# Side-chain changes in an antibody Fv modelled against a Sneathiella UPF0235 protein

A glutamate, set in a β-strand near two leucines, was the most distinctive residue of the site studied on the UPF0235 protein CMN55_05465 from Sneathiella. All structures and outcomes described here were computational predictions, and none was tested in the laboratory.

Target sequence: MTLPVRRGAAGAFLDIRLTPGAAQNRIEEIFMDGDGRVRLKVKVTAIPEKGKANEALVKLLAKSLKCGKGRIEVAAGKLDRNKTVLVLGDPAETEIDIKKWLETV

Starting Fv: VH: QVQLLESGGGLVQPGRSLRLSCAASGFTLDDYNMHWVRQPPGKGLEWVSGSFSGSDFAVYADSVKGRFTISRDSAKNSLHLQMNSLRVEDTALYYCAKVGTDTDEPGSGITAFGIWGQGTMVTVSS VL: AIRMTQSPSSLSASVGDRVTITCRASQSISESLNWYQQKPGKAPNLLIYAASDRPSGVPSRFSGSGSGTDFTLTISSLQPEDFATYYCQQSWDYPRTFGGGTKVEIK

Computed backbone of the complex, before any changes:
Amino acid sequence: MTLPVRRGAAGAFLDIRLTPGAAQNRIEEIFMDGDGRVRLKVKVTAIPEKGKANEALVKLLAKSLKCGKGRIEVAAGKLDRNKTVLVLGDPAETEIDIKKWLETV
Amino acid sequence: QVQLLESGGGLVQPGRSLRLSCAASGFTLDDYNMHWVRQPPGKGLEWVSGSFSGSDFAVYADSVKGRFTISRDSAKNSLHLQMNSLRVEDTALYYCAKVGTDTDEPGSGITAFGIWGQGTMVTVSS
Amino acid sequence: AIRMTQSPSSLSASVGDRVTITCRASQSISESLNWYQQKPGKAPNLLIYAASDRPSGVPSRFSGSGSGTDFTLTISSLQPEDFATYYCQQSWDYPRTFGGGTKVEIK
């Protein structure tokens, strides 16, 4: 199965399915959604208001990746549960690091 | 009060160097992604370089790669742009910009340039 | 690099008019499109981010719409202080790129 990560010019893109208003903050499994795209399922307790869910997503990813929050940009999907984030860094190293990280979640 | 103040611009001959500074006040510069954007006189905006919170990785426009270096000075709460081998086409007003809005928290995921300085003018001329 | 094509390059309108400025990206950028206002002799100000979100302090007469490749900034009732140049900018990928600008002149 392909991984939900691809190299960008300034890091690596990561495709996410975000569920806001969940019982707990969790990074869950990789899955293929109905459009054939592979995504990492993520749950946050924050409600889907005024960017709060996105802030919670960034915080949760940064903690799990053990990086500064400034390295994580929400590139697409501001109001959509299907999100694309850009994890900033050396493109080749960051892609490898995310692929390794995905094995641990 | 969140403010950015650029300095270090001036008139220089082609092939020379300048170092721009951007002093940040009202926020901790290291908590935010920071960029340089330039505007040639009478022309539009052009992105120059970006520096990312918690990372040594930096990105550059193709027109400046190998000549310009972005850096931070945490002790002075300042962003810098070292500009070497200057060319006439580098003539522009140089802005420092903070990613986010004027009210966001670090880690908001916002990618827009919400706070800008007034700019410092660089003129490269024989 | 992602090319941003902005139109028109300039326009003249009367106070109270509805003004529409368009921006087209050379590839899909989802909602990662920002608008800036720049008045003569001043730094740009963020007007709209993420295609349609208004930062605190931006008047409600400014609205943004669109996704993918086609985006619109609308000023619902032009005011004298809206005389400025407007820029779109994509924040999907690097390098960040701006549209060529739209100069709005008040008749």

Binder residues carry the prefix H: for the heavy chain or L: for the light chain, and target residues carry none. Numbering runs sequentially along each chain and follows no antibody scheme.

In the starting model, that glutamate, E73, formed a salt bridge with L:R96 and a hydrogen bond with L:Y94, both in CDR-L3. CDR-L1 and CDR-L2 lay along A75 to K78, while the heavy chain reached G70, R71, V74 and the surface around L88. Each variant introduced one change into the incumbent, the best design up to that point.

## 1. L:S52→G

Carrying L:S52→G, the binder was unchanged in predicted binding, and the starting design remained the incumbent. The CDR-L2 serine had hydrogen-bonded to K78, whereas glycine made no lasting contact. That bond apparently contributed little.

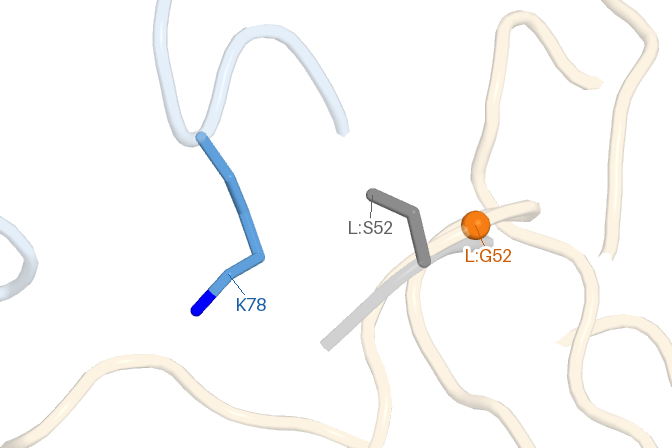
L:S52→G beside K78, with the old side chain gray, the new one orange and target residues blue, as in all close-ups. Here and below, any dashes link polar atoms that lie close in one sampled model; the text goes by what most predictions agree on, which may be fewer bonds.

## 2. L:E31→D

In silico, the affinity of the L:E31→D variant improved over the incumbent, and the change was kept. The CDR-L1 glutamate had hydrogen-bonded to the backbone of G77; aspartate reached the backbones of both G77 and K78, although L:S30 lost contact with A76. One methylene shorter, aspartate probably held the same charge in a better position against this loop.

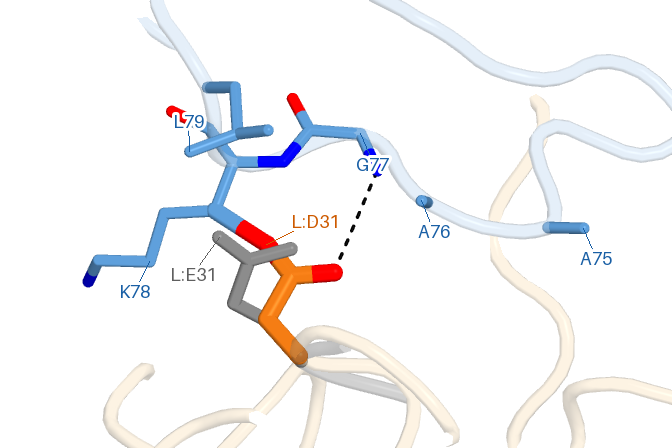
L:E31→D alongside target residues A75 to L79.

## 3. L:S52→Q

The predicted binding outcome for L:S52→Q was a wash, so the incumbent stood. Glutamine exchanged the hydrogen bond to K78 for a glancing contact with L79, and H:F57 left A10 and D90. The longer polar side chain seemed to find no useful partner.

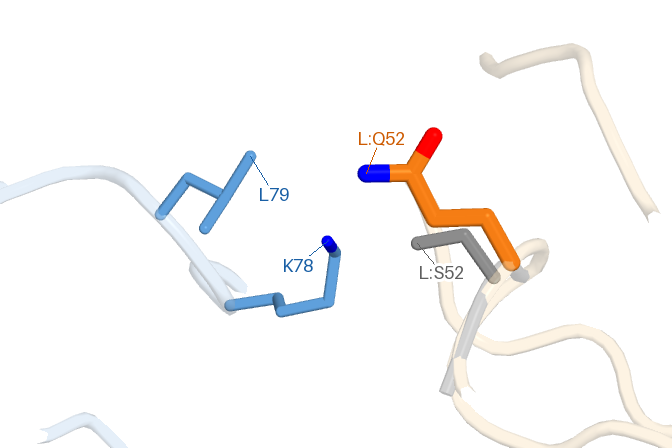
L:S52→Q with K78 and L79.

## 4. L:A50→S

For L:A50→S, the model returned unaltered binding, and alanine was retained. Either residue only grazed K78 from this CDR-L2 position, so the hydroxyl added no evident interaction. The salt bridge between L:D53 and K78 disappeared, suggesting that it was dispensable.

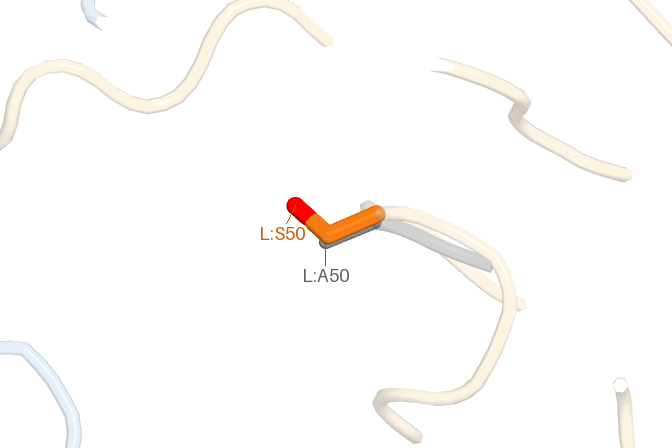
L:A50→S, with no target residue near enough to be drawn.

## 5. L:R96→K

The sequence containing L:R96→K was predicted to bind more tightly and became the incumbent. Lysine preserved the salt bridge from CDR-L3 to E73, while H:F57 lost its contacts with A10 and D90. The contacts did not explain the gain, though a compact ammonium group may have fitted beside E73 more easily than the broad guanidinium.

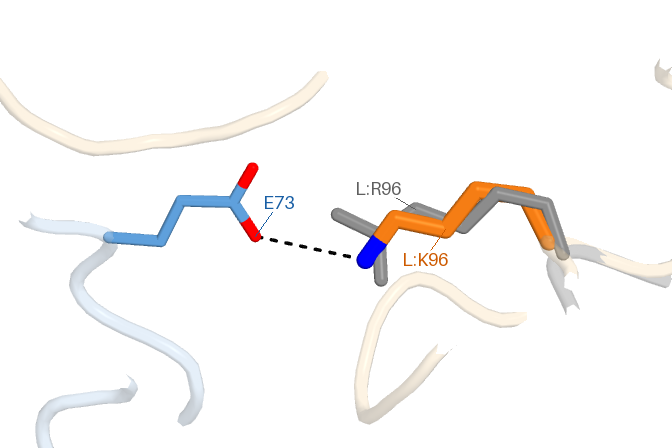
L:R96→K opposite E73.

## 6. H:G109→A

With H:G109→A, the binder was impaired in modelled binding relative to the incumbent, and the change was dropped. The CDR-H3 glycine had formed a backbone-to-backbone hydrogen bond with V74. Alanine lost it and merely brushed N54, V74 and K78, while L:Y49 parted from K78. Even a methyl group probably kept the loop from closing on the target strand.

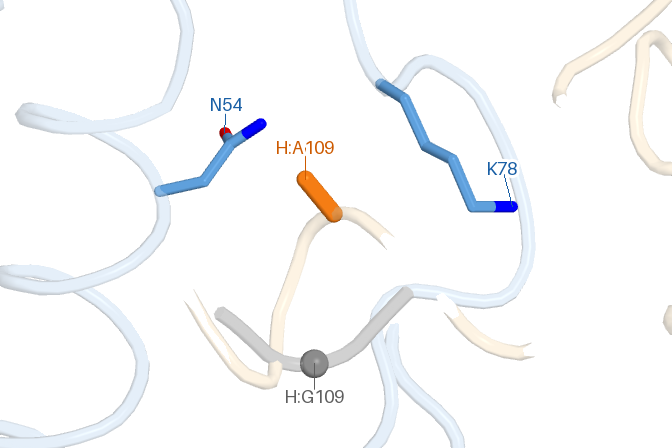
H:G109→A near N54 and K78, with the old binder laid onto the new pose.

## 7. L:Y94→W

The computed affinity of the L:Y94→W variant declined steeply, and tyrosine stayed. Tyrosine had rested against A10, E73, L86 and L88 while hydrogen-bonding to E73. Tryptophan retained a hydrogen bond to E73 and the contacts with A10 and L88, but no longer packed against E73 or L86. The larger indole presumably fitted this surface poorly, and the hydrogen bond did not compensate.

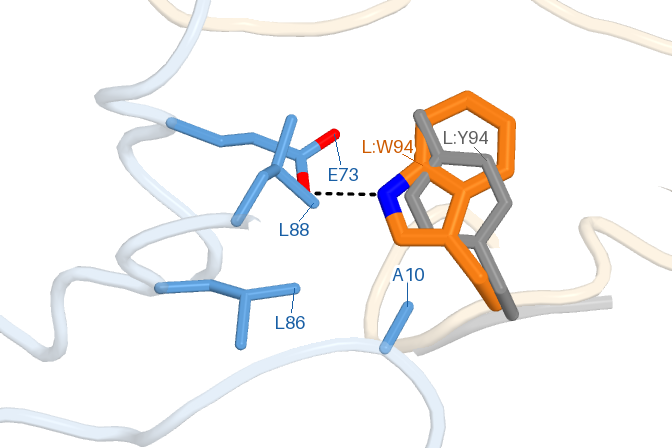
L:Y94→W among A10, E73, L86 and L88.

## 8. H:S55→L

Against the incumbent, the predicted outcome for H:S55→L was a loss of binding, and the variant was discarded. Leucine kept the CDR-H2 serine's contact with R71 and added L88, but H:N33 lost both its packing and its hydrogen bond at G70. The new hydrophobic contact appeared to be worth less than the interaction it disturbed.

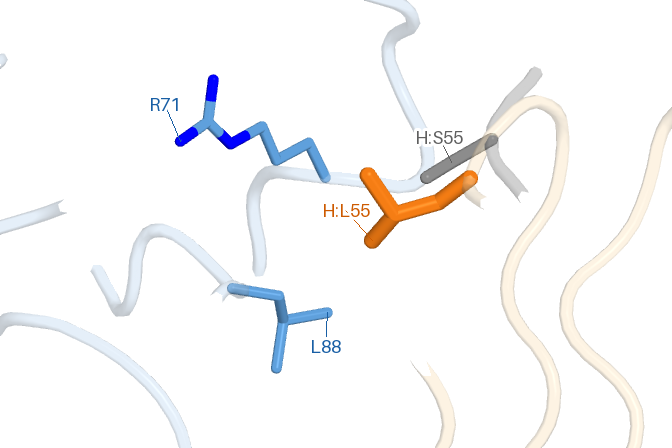
H:S55→L beside R71 and L88.

## 9. H:G109→D

Model output for H:G109→D indicated impaired binding, so glycine was kept. Aspartate hydrogen-bonded to N54 and lay against N54, V74 and K78, yet the backbone bond to V74 was again missing. Since alanine and aspartate shared this defect, main-chain pairing probably mattered more than the added contacts.

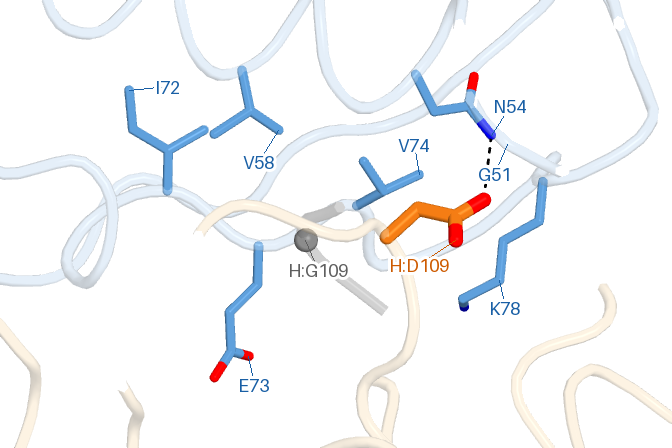
H:G109→D amid target residues including N54, V74 and K78.

## 10. H:F52→A

The sequence containing H:F52→A bound more tightly in the model and replaced the incumbent. The CDR-H2 phenylalanine had leaned on L88, whereas alanine only skimmed G70, R71 and L88, and H:F57 regained contact with A10. Removing the ring may have relieved crowding and let the loop settle. The A10 contact alone was an unlikely explanation, because other variants had lost it without a predicted penalty.

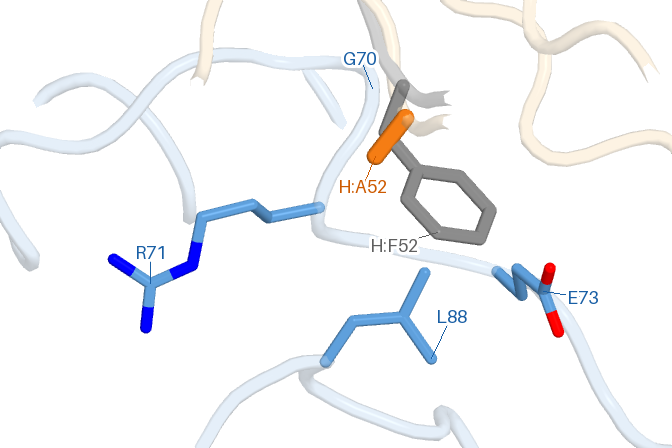
H:F52→A with G70, R71, E73 and L88.

## 11. L:S52→D

Carrying L:S52→D, the binder matched the incumbent in predicted binding, and the change was not adopted. By this stage the serine only grazed L79, and aspartate held no stable contact. Its negative charge found no partner, despite K78 in the same target loop.

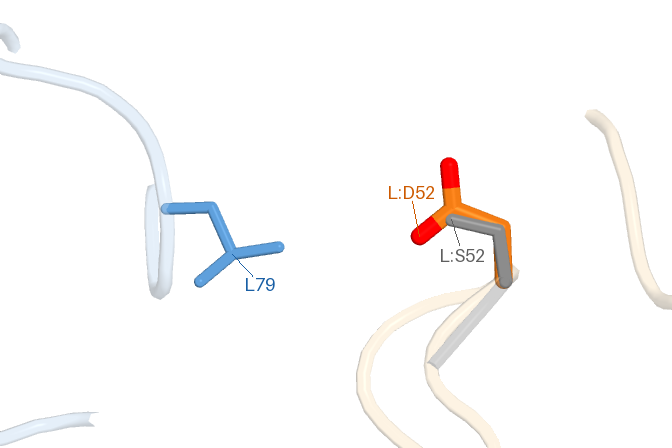
L:S52→D near L79.

## 12. L:S52→R

In silico, the affinity of the L:S52→R variant was on par with the incumbent, which remained in place. Arginine lost the faint contact with L79 and formed no persistent replacement; elsewhere, L:D93 met G8. With glycine, glutamine and both charges tolerated, the position appeared peripheral.

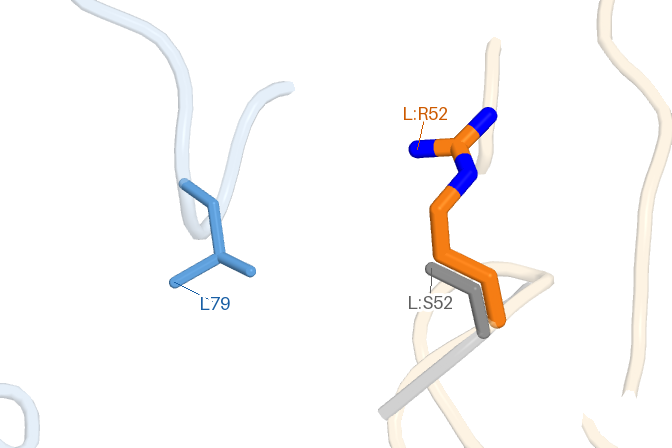
L:S52→R near L79.

## 13. H:S53→T

The modelled binding outcome for H:S53→T was neither gain nor loss, and serine stayed. Both residues made only marginal contact with G70 and R71 from CDR-H2, so the extra methyl group probably buried little surface. L:D93 again met G8 without evident benefit.

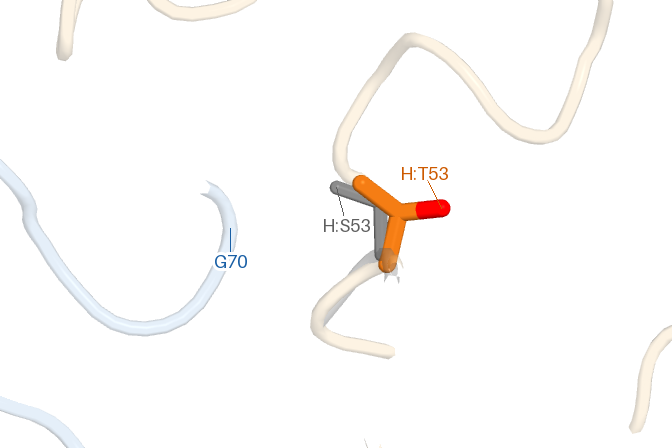
H:S53→T beside G70.

## 14. H:S108→R

For H:S108→R, the model reported unaltered binding, and the change was set aside. The CDR-H3 serine had lightly touched N54, E55, V58 and V74. Arginine lay against G51 and E55 and formed a salt bridge with the latter, while H:E105 left E55 and H:F57 left A10. Those losses, or the cost of ordering a flexible side chain, may have offset the bridge.

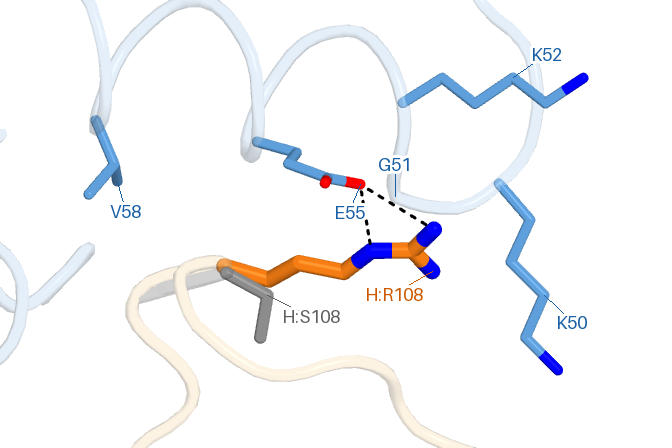
H:S108→R with K50, G51, K52, E55 and V58.

## 15. H:N33→H

The sequence containing H:N33→H was predicted to bind more loosely and was not carried forward. Histidine still touched G70 from CDR-H1 but lacked asparagine's hydrogen bond to its backbone. In CDR-H3, the backbones of H:G107 and H:S108 gained hydrogen bonds to the E55 backbone and to N54, respectively, while H:G109 lost its bond to V74. H:S55 also left R71, and H:F57 left A10. The bulkier ring seemed to shift the heavy-chain loops away from their more useful interactions.

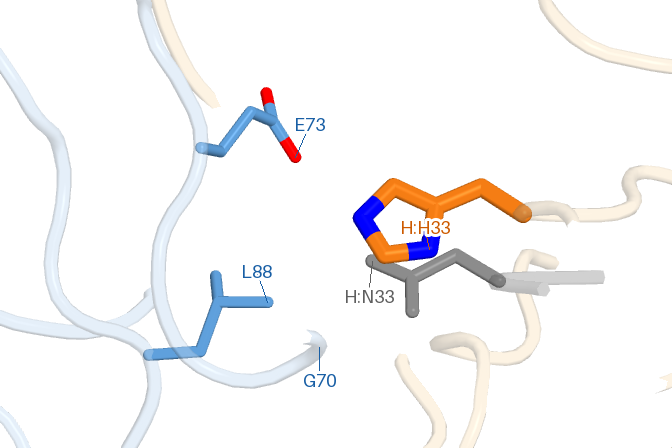
H:N33→H with G70, E73 and L88.

## 16. H:G107→F

With H:G107→F, the binder was unchanged in computed binding, and the incumbent was retained. Glycine had skirted E55, V58 and K69; phenylalanine settled against K69, but H:E105 came close to the like-charged E55. Repulsion may have cancelled the added packing. Unlike H:G109, this CDR-H3 glycine tolerated replacement.

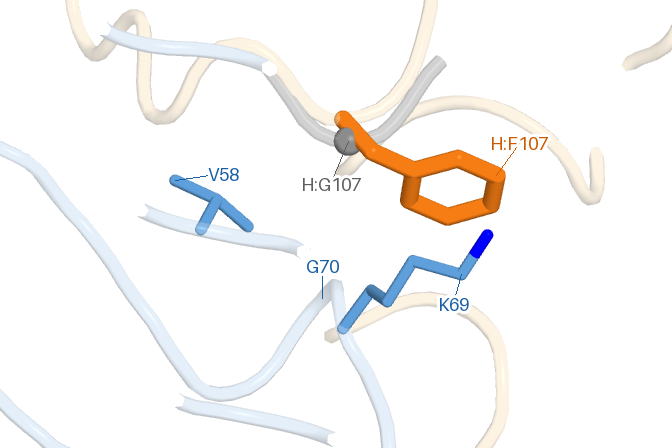
H:G107→F near V58, K69 and G70.

## 17. L:A50→N

The predicted affinity of the L:A50→N variant was level with the incumbent, and alanine remained. Asparagine rested against K78 just as alanine had. As with serine, a polar group here appeared to offer nothing further.

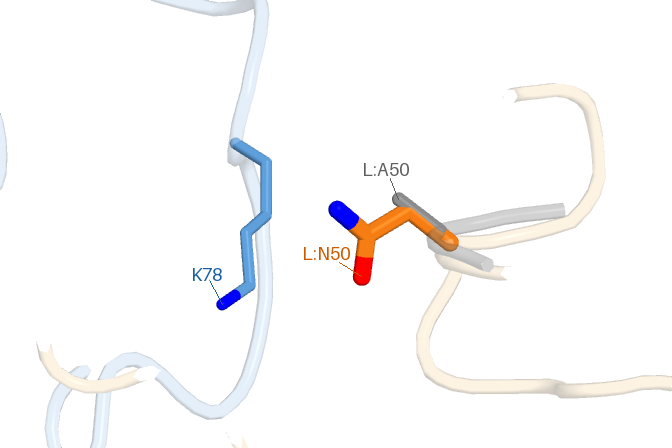
L:A50→N beside K78.

## The resulting design and the preferences of the site

The best design combined L:E31→D, L:R96→K and H:F52→A. Its predicted binding was far better than that of the starting Fv, and its interface was modelled with confidence.

Final Fv: VH: QVQLLESGGGLVQPGRSLRLSCAASGFTLDDYNMHWVRQPPGKGLEWVSGSASGSDFAVYADSVKGRFTISRDSAKNSLHLQMNSLRVEDTALYYCAKVGTDTDEPGSGITAFGIWGQGTMVTVSS VL: AIRMTQSPSSLSASVGDRVTITCRASQSISDSLNWYQQKPGKAPNLLIYAASDRPSGVPSRFSGSGSGTDFTLTISSLQPEDFATYYCQQSWDYPKTFGGGTKVEIK

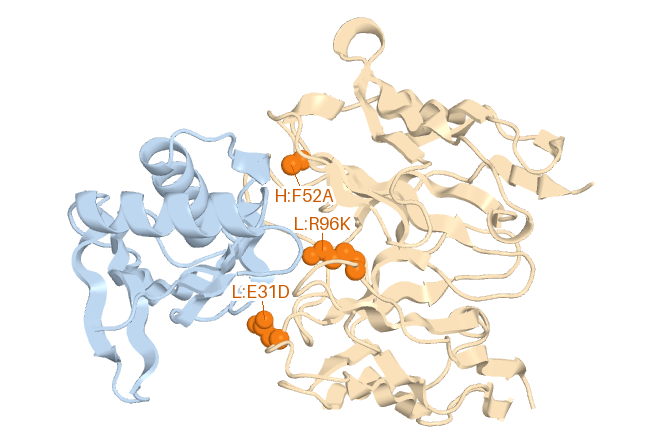
The whole final complex, with the target pale blue, the binder pale orange and the side chains that differ from the start as orange spheres.

The predictions favored a close fit around E73, with lysine over arginine at L:96 for the salt bridge and tyrosine at L:94 to combine a hydrogen bond with packing against A10, L86 and L88. L:W92 and H:F57 supplied further aromatic contacts, although neither was varied. The target backbone was best met by short side chains or none: aspartate at L:31 for G77 (its bond to K78 was absent from the final model), asparagine at H:33 for G70, and glycine at H:109 for V74. In CDR-H2, the models preferred small residues, alanine at H:52 and serine at H:55.

The changes tried at L:50, L:52, H:53, H:107 and H:108 made little predicted difference, even when they added a salt bridge or an aromatic contact. What the predictions disfavored was added bulk at H:33, H:55, H:109 and especially L:94, where larger side chains cost either a hydrogen bond to the target backbone or the packing around E73.